# A minibinder against a Vibrio DUF2726 domain-containing protein

Target sequence: MIVVGFGYVFFYPKKKNGRHYTKTSKNYPTSQKPIERKSHLDVVSYSDYSTSKLMNSGEFRLYSLIKRIVEPEYLVFPQVALGEVLSSNTGHQAINAKRVDLMIFNKSGHAVVAVEFNGRGKNGHFQGDYEDRDAIKRLALTKAGVYFLPVEKIEERELRFHLEKAGVLKSKSNQAAMS

Starting binder: MEEERRRARRILAKAIEVLDDYFFGLDPDVTLEDVFEVFDEMVEVLSSMRNSPETEKLLEKASRLMEAVRKSGEITPKEAQAIEALYLELFLLA

This is the structural model for those sequences.
Amino acid sequence: MIVVGFGYVFFYPKKKNGRHYTKTSKNYPTSQKPIERKSHLDVVSYSDYSTSKLMNSGEFRLYSLIKRIVEPEYLVFPQVALGEVLSSNTGHQAINAKRVDLMIFNKSGHAVVAVEFNGRGKNGHFQGDYEDRDAIKRLALTKAGVYFLPVEKIEERELRFHLEKAGVLKSKSNQAAMS
Amino acid sequence: MEEERRRARRILAKAIEVLDDYFFGLDPDVTLEDVFEVFDEMVEVLSSMRNSPETEKLLEKASRLMEAVRKSGEITPKEAQAIEALYLELFLLA
């Protein structure tokens, strides 16, 4: 992976970057260069960056509506990684990099409802061709006592009913379900 | 083997969807009887296959939970979570 010109030229291929990415050799004499990998500093220094939107418009509408419905008694945050909100002595690596569109938290900071916009999807979610990754994510949430709520349409009255069934809105029976 | 896996996954995906539609009210036309009907179909499909001891154990647990639901006439939040977890485990084992 000794690459002549890696310092300059290879920062240009960011547009088709599938890996950071080059080594070797021998490994022996001090005059021979070891395999060299680009550091994160080198990559960042040569790259351009711009901001992008955290949520698409449908996700933002859903986020805004849920926020209005559940706060201040509950909190809602977008783009939550499961590794930050679930714990496991043995299973962390299986869910570490997985995320949900929105997560509702109680005031103690624990996740209570995971919300996926278009969560049943037109691309075969749970229709026999559903990817194991999505099933694993959902199973981990369910085992942790976090409800998984797929949302297909954004209507306030129906969403309030779904959230009440999940135990987020005030009710003795809803609070018992959450406990 | 591969055909059996697809068949098992299709019925389990349907079972999960029907449970969600009923419990969360995502489809008002879905009834508790629909939940029972798809559960029974799922059991029939999986029982016609060669299953691991783990799959058989999960099927037994799911059947006990569903029988409790039949007796009570409702699915409690805890039951919904437990049934969903069992469906997902069966799906991943298929």

All structures and binding outcomes here are computed predictions, and none has been measured.

## Binder helix 4 and the loop after helix 1

Design 1 swaps E89→R. The predicted verdict is a large loss. E89, on binder helix 4, rests against target L139, whereas the arginine variant cannot be placed on the target with confidence. Target K143 is nearby, so turning a negative charge positive may introduce repulsion.

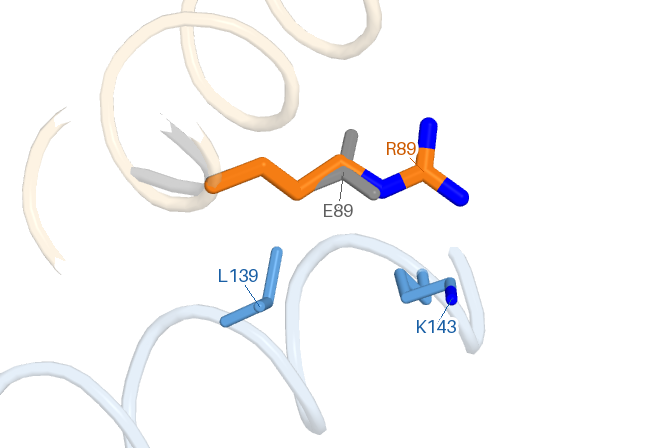
E89→R laid onto the earlier design's pose near target L139 and K143, with the old side chain gray, the new one orange and target residues blue. Here and below, any dashes link polar atoms that lie close in one sampled model; the discussion ignores those that don't recur across predictions.

Design 2 combines L26→V and L92→F. Predicted affinity drops sharply. Loop residue L26 touches target H162, and L92 on helix 4 nestles against D132, A135 and I136 of a target helix. No reliable complex emerges once the first is shortened and the second enlarged, and this design cannot separate their effects.

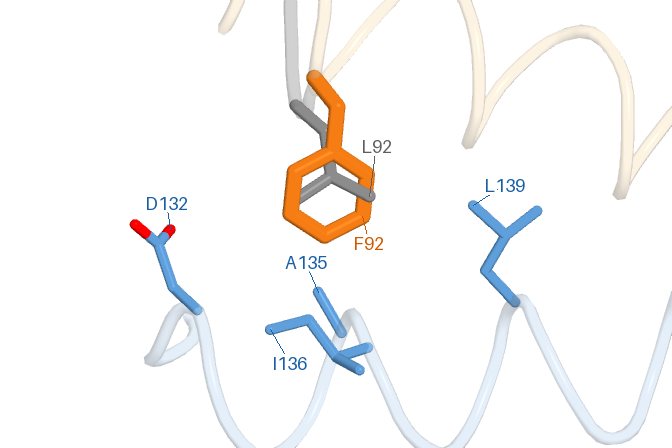
L92→F with target D132, A135, I136 and L139.

## Binder helix 1 and the contacts with target R138

In design 3, the I16→K variant, the binder's predicted hold is much weaker. I16 on helix 1 lies against the ring of target F126, while the lysine leaves the binding mode uncertain. A charged amine is probably a poor substitute for a hydrocarbon beside this aromatic surface.

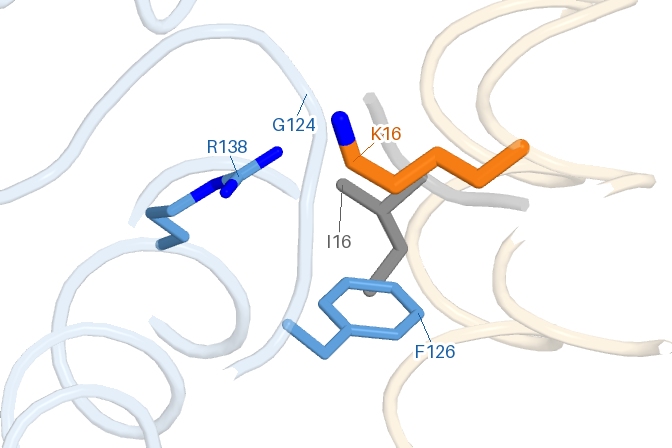
I16→K with target G124, F126 and R138.

With D20→L in place, design 4 is predicted to engage the target less well than the incumbent, still the starting binder. D20 on helix 1 forms a salt bridge with target R138, which leucine only grazes. The sizes are similar, so the missing negative charge is the likely cause.

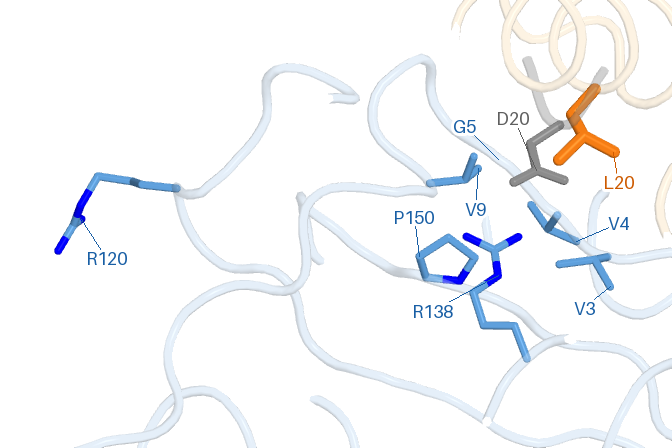
D20→L with target residues including R120, R138 and P150.

Design 5, the E84→D form, is predicted to perform worse than the incumbent. The shorter acid on helix 4 keeps the salt bridge to target R138 but no longer reaches T142. Elsewhere, binder Q81 also leaves T142 and L26 leaves H162, while binder E17, F24 and P77 pick up target R120, P150 and K165, respectively. The interface seems to shift, and keeping the charge pair does not prevent the loss.

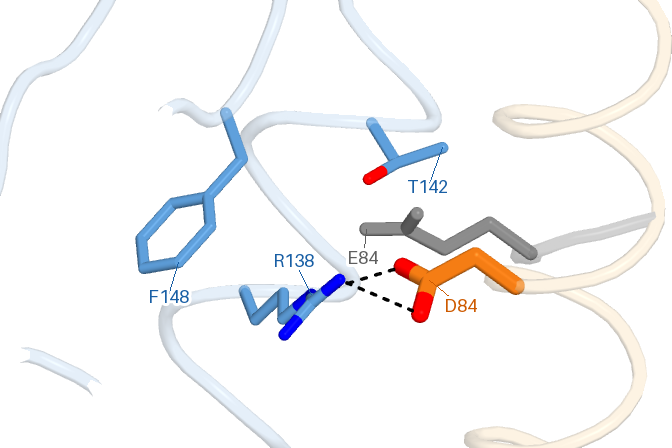
E84→D with target R138, T142 and F148.

## Binder helix 1, its adjoining loop and L88

Design 6 pairs A13→S with L26→F. The predicted verdict is a gain. On helix 1, A13 touches target F126 and Q127; serine instead meets D129 and Y130 and hydrogen-bonds to the Y130 backbone. In the binder loop, phenylalanine trades leucine's contact with target H162 for R120, P150 and E152.

Binder I16 now lies against target Y130 and F24 against P150 and H162, although Q81 loses T142. A hydroxyl suits exposed loop backbone and a ring suits a proline surface, but neither swap is tested alone, so neither can take the credit. Both carry forward in the new incumbent.

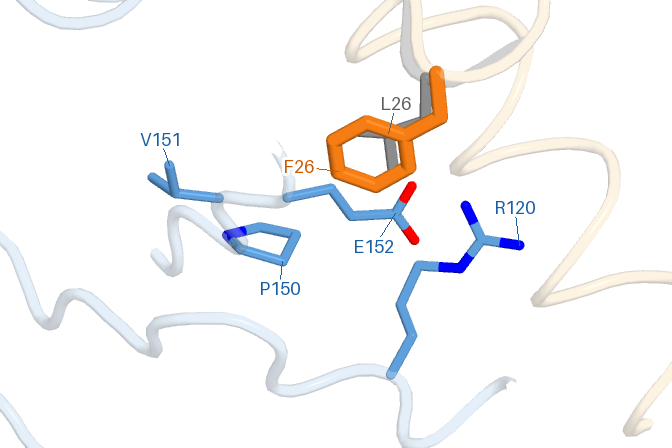
L26→F with target R120, P150, V151 and E152, the old binder laid onto the new pose.

Design 7 makes the swap L88→A, and predicted affinity goes down. L88 on helix 4 fills the space among target Y130, A135, R138 and L139, of which alanine reaches only A135. Binder S13 also loses its hydrogen bond, F91 its contact with A135, and E89 a salt bridge it makes to target K143 in the incumbent. Leucine's bulk appears to steady contacts on both helices.

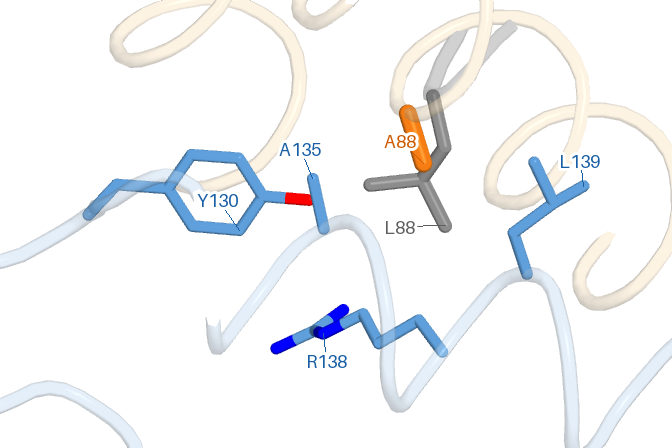
L88→A with target Y130, A135, R138 and L139.

In design 8, with I16→L and F23→D on helix 1, the predicted hold is weaker. Leucine does not maintain isoleucine's contact with target Y130. Aspartate replaces phenylalanine's nonpolar contact with target K165 by a salt bridge and a backbone hydrogen bond, while binder E89 loses its pairing with K143. The new polar contacts may not repay the lost packing, but the cost cannot be assigned to either swap.

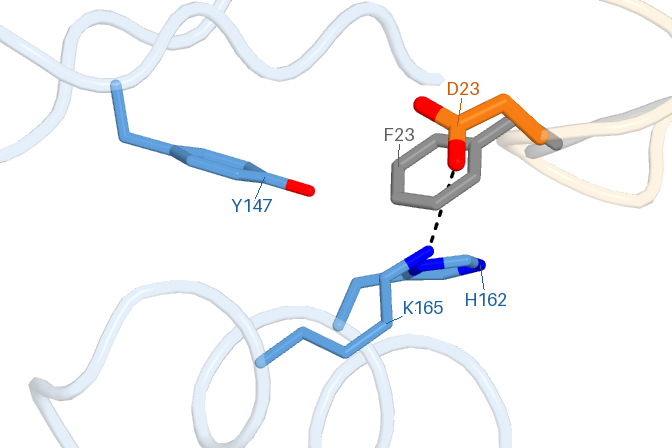
F23→D with target Y147, H162 and K165.

## Binder position 92, near the end of helix 4

With L92→W in place, design 9 is predicted to engage the target far less well than the incumbent. Leucine fits against target D132, A135 and I136, but tryptophan yields no dependable binding geometry. Its broad, rigid ring system may be too large to lie against this target helix.

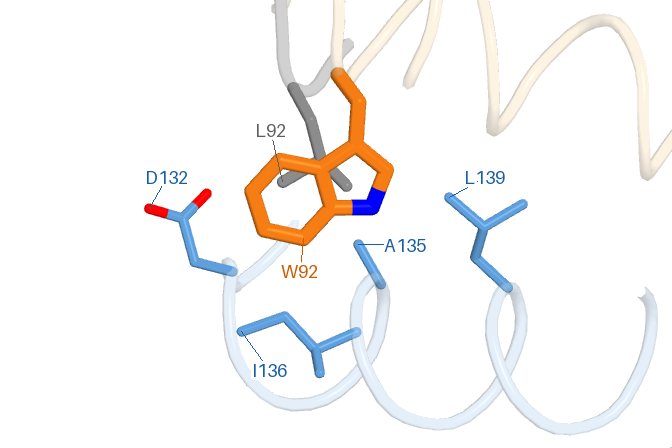
L92→W with target D132, A135, I136 and L139.

Design 10, the L92→F form, is predicted to perform far worse than the incumbent. Leucine's fit against the same target patch again gives way to an uncertain complex. This swap is damaging alone, so it could account for the result of design 2, though that design has a different background and L26→V remains untested by itself.

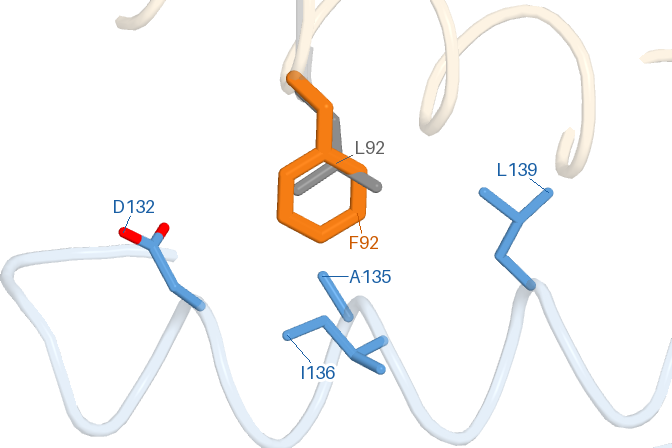
L92→F with target D132, A135, I136 and L139.

Design 11 tries L92→Y. The predicted verdict is a large loss. Tyrosine offers a hydroxyl that could in principle pair with target D132, yet no trustworthy arrangement replaces the leucine contacts. All the aromatics behave alike here, suggesting that the site needs a compact aliphatic shape as well as hydrophobicity.

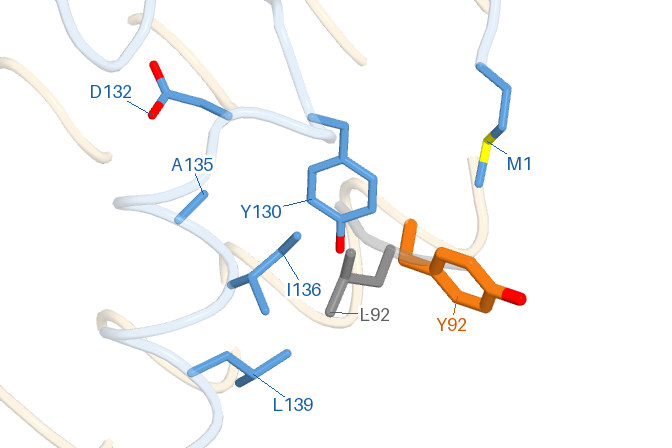
L92→Y with target residues including Y130, D132, A135 and I136.

## The middle of binder helix 1

Design 12 swaps E17→H, and predicted affinity goes up. The glutamate only brushes target F126. Histidine lies against Q127 and Y130 and hydrogen-bonds to the backbone of G128. Its polar ring can pack and hydrogen-bond at once, which plausibly suits a target loop presenting both an aromatic side chain and free backbone. This design becomes the incumbent.

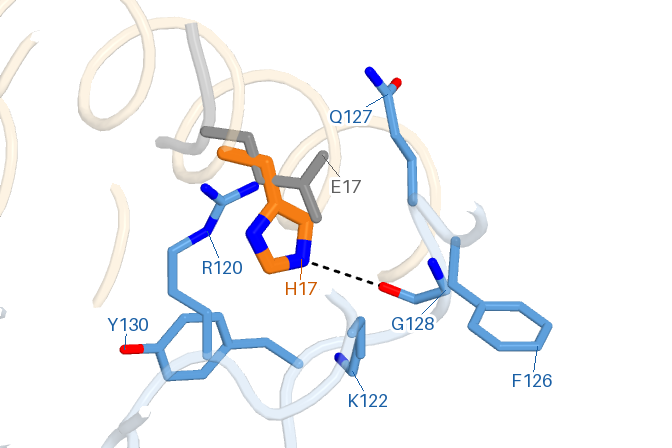
E17→H with target residues including F126, Q127, G128 and Y130.

In design 13, carrying R5→M and D20→W, the predicted hold is much weaker. Binder R5 has no persistent contact with the target, whereas D20 supplies a salt bridge to R138. The variant has no well-defined placement. Position 20 is the likelier cause, though the paired swaps cannot establish that.

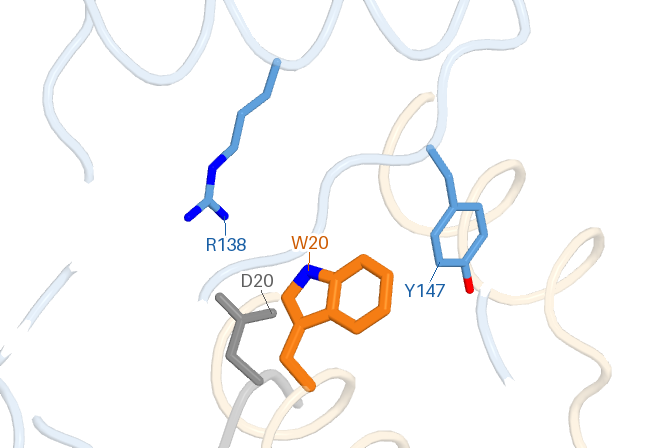
D20→W with target R138 and Y147.

With D20→W alone, design 14 is predicted to engage the target far less well than the incumbent. The complex is again uncertain, so R5→M is not needed to explain the previous result. Both leucine and tryptophan remove the charge facing target R138, and tryptophan's bulk may add crowding.

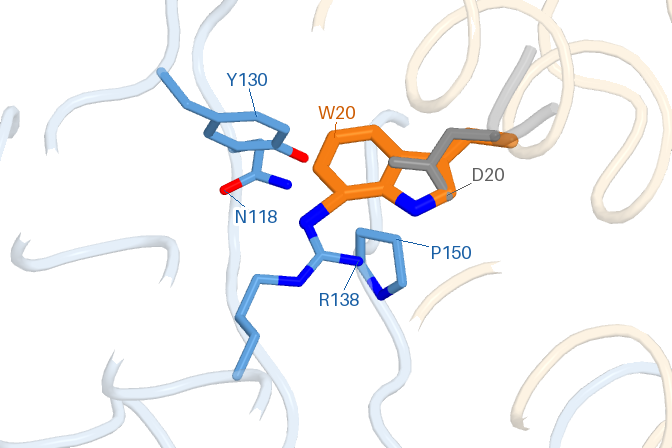
D20→W with target N118, Y130, R138 and P150.

## Along binder helix 4

Design 15, the L88→A form of the incumbent that now includes H17, is predicted to perform far worse. Alanine again keeps target A135 and gives up Y130, R138 and L139. Binder S13 loses D129 and its hydrogen bond to Y130, and E84 no longer lies snugly against R138. New contacts from binder H17 to target F126 and from F91 to E131 apparently cannot make up for the gap leucine leaves.

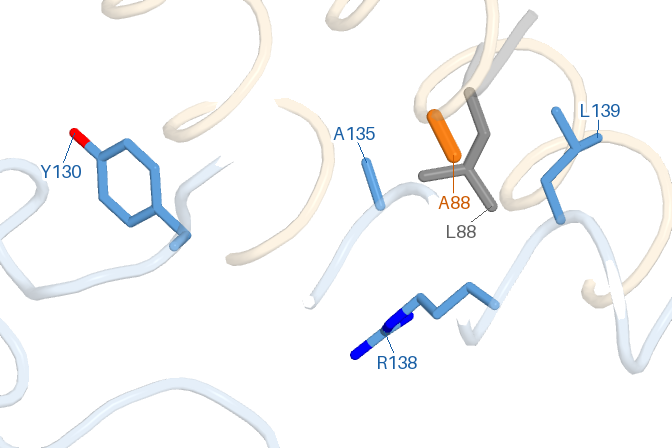
L88→A with target Y130, A135, R138 and L139.

Design 16 swaps E84→G. The predicted verdict is a gain. Glutamate lies along target R138 and forms a salt bridge with it, while glycine makes no lasting contact. Binder E89 also loses its bridge to K143, but Q81 gains contact with F148 on a target strand.

These contacts do not fully explain the gain, especially as glycine tends to destabilize helices. Removing the side chain may let helix 4 settle against the strand in a way that merely shortening it to aspartate, in an earlier background, does not. G84 carries forward in the new incumbent.

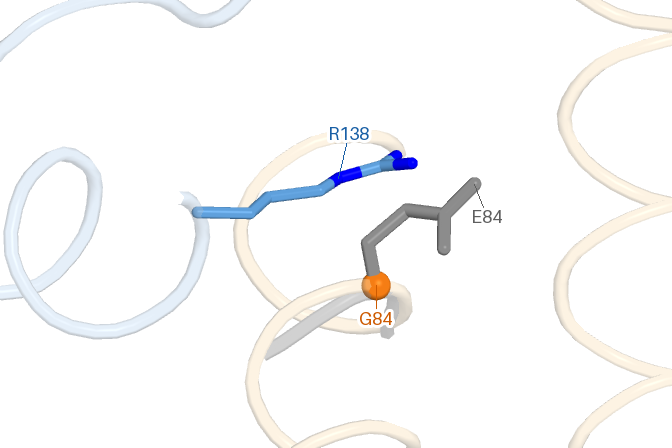
E84→G with target R138.

Design 17 makes the swap Q81→R, and predicted affinity falls steeply. Glutamine touches target Y147 and F148 and hydrogen-bonds to the F148 backbone; arginine retains only Y147. Binder F26, P77 and A85 lose target V151, Y147 and T142, respectively, although F23 gains a backbone hydrogen bond to K165. The longer, charged side chain probably cannot reproduce the amide's fit at the strand edge.

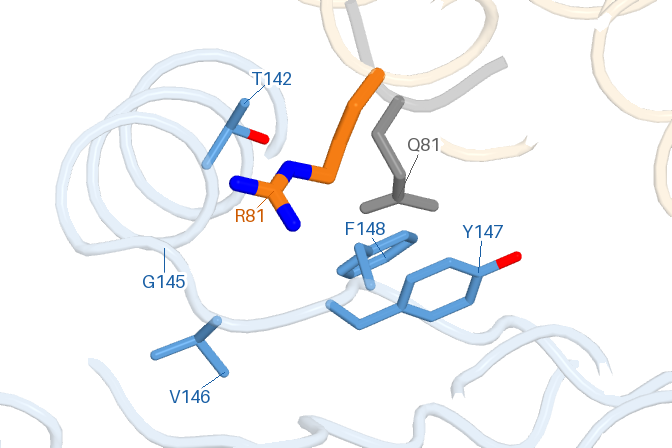
Q81→R with target T142, G145, V146, Y147 and F148.

## The interface as a whole

The best overall is design 16, which carries A13→S, E17→H, L26→F and E84→G. It is predicted to bind far better than the starting binder, with a confidently modelled interface.

Final binder: MEEERRRARRILSKAIHVLDDYFFGFDPDVTLEDVFEVFDEMVEVLSSMRNSPETEKLLEKASRLMEAVRKSGEITPKEAQAIGALYLELFLLA

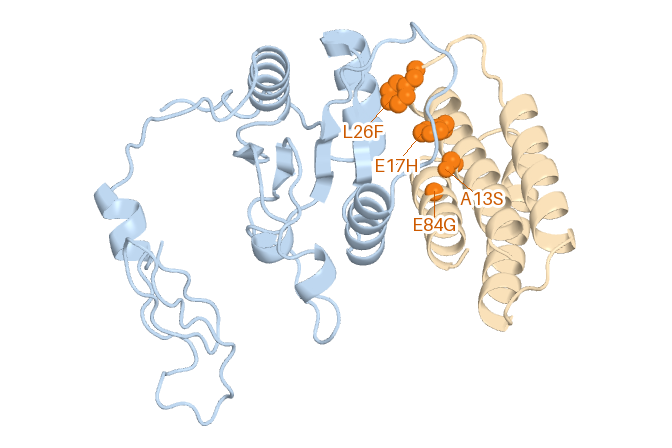
The whole final complex, with the target pale blue, the binder pale orange and side chains that differ from the start as orange spheres.

Against the target helix bearing A135, I136 and L139, the predictions favor leucine at binder positions 88 and 92. Position 88 needs more reach than alanine offers, while position 92 fares badly with aromatic rings. Charge matters selectively: the predictions favor an acid at binder position 20 facing target R138, and glutamate over arginine at 89. At position 84 they favor glycine, even at the cost of a salt bridge.

Along the target loop from G128 to Y130, the favored pattern is backbone hydrogen bonding from binder S13 and H17, with hydrophobic I16 against Y130. At the target strand, it is an amide at binder position 81 for the F148 backbone, and aromatic F24 and F26 around P150. Support for S13 and F26 is joint, and F24 is never varied.

The swaps to avoid, by these predictions, are lysine at binder position 16, arginine at 81 or 89, a hydrophobe at 20, aspartate at 84, alanine at 88 and an aromatic at 92.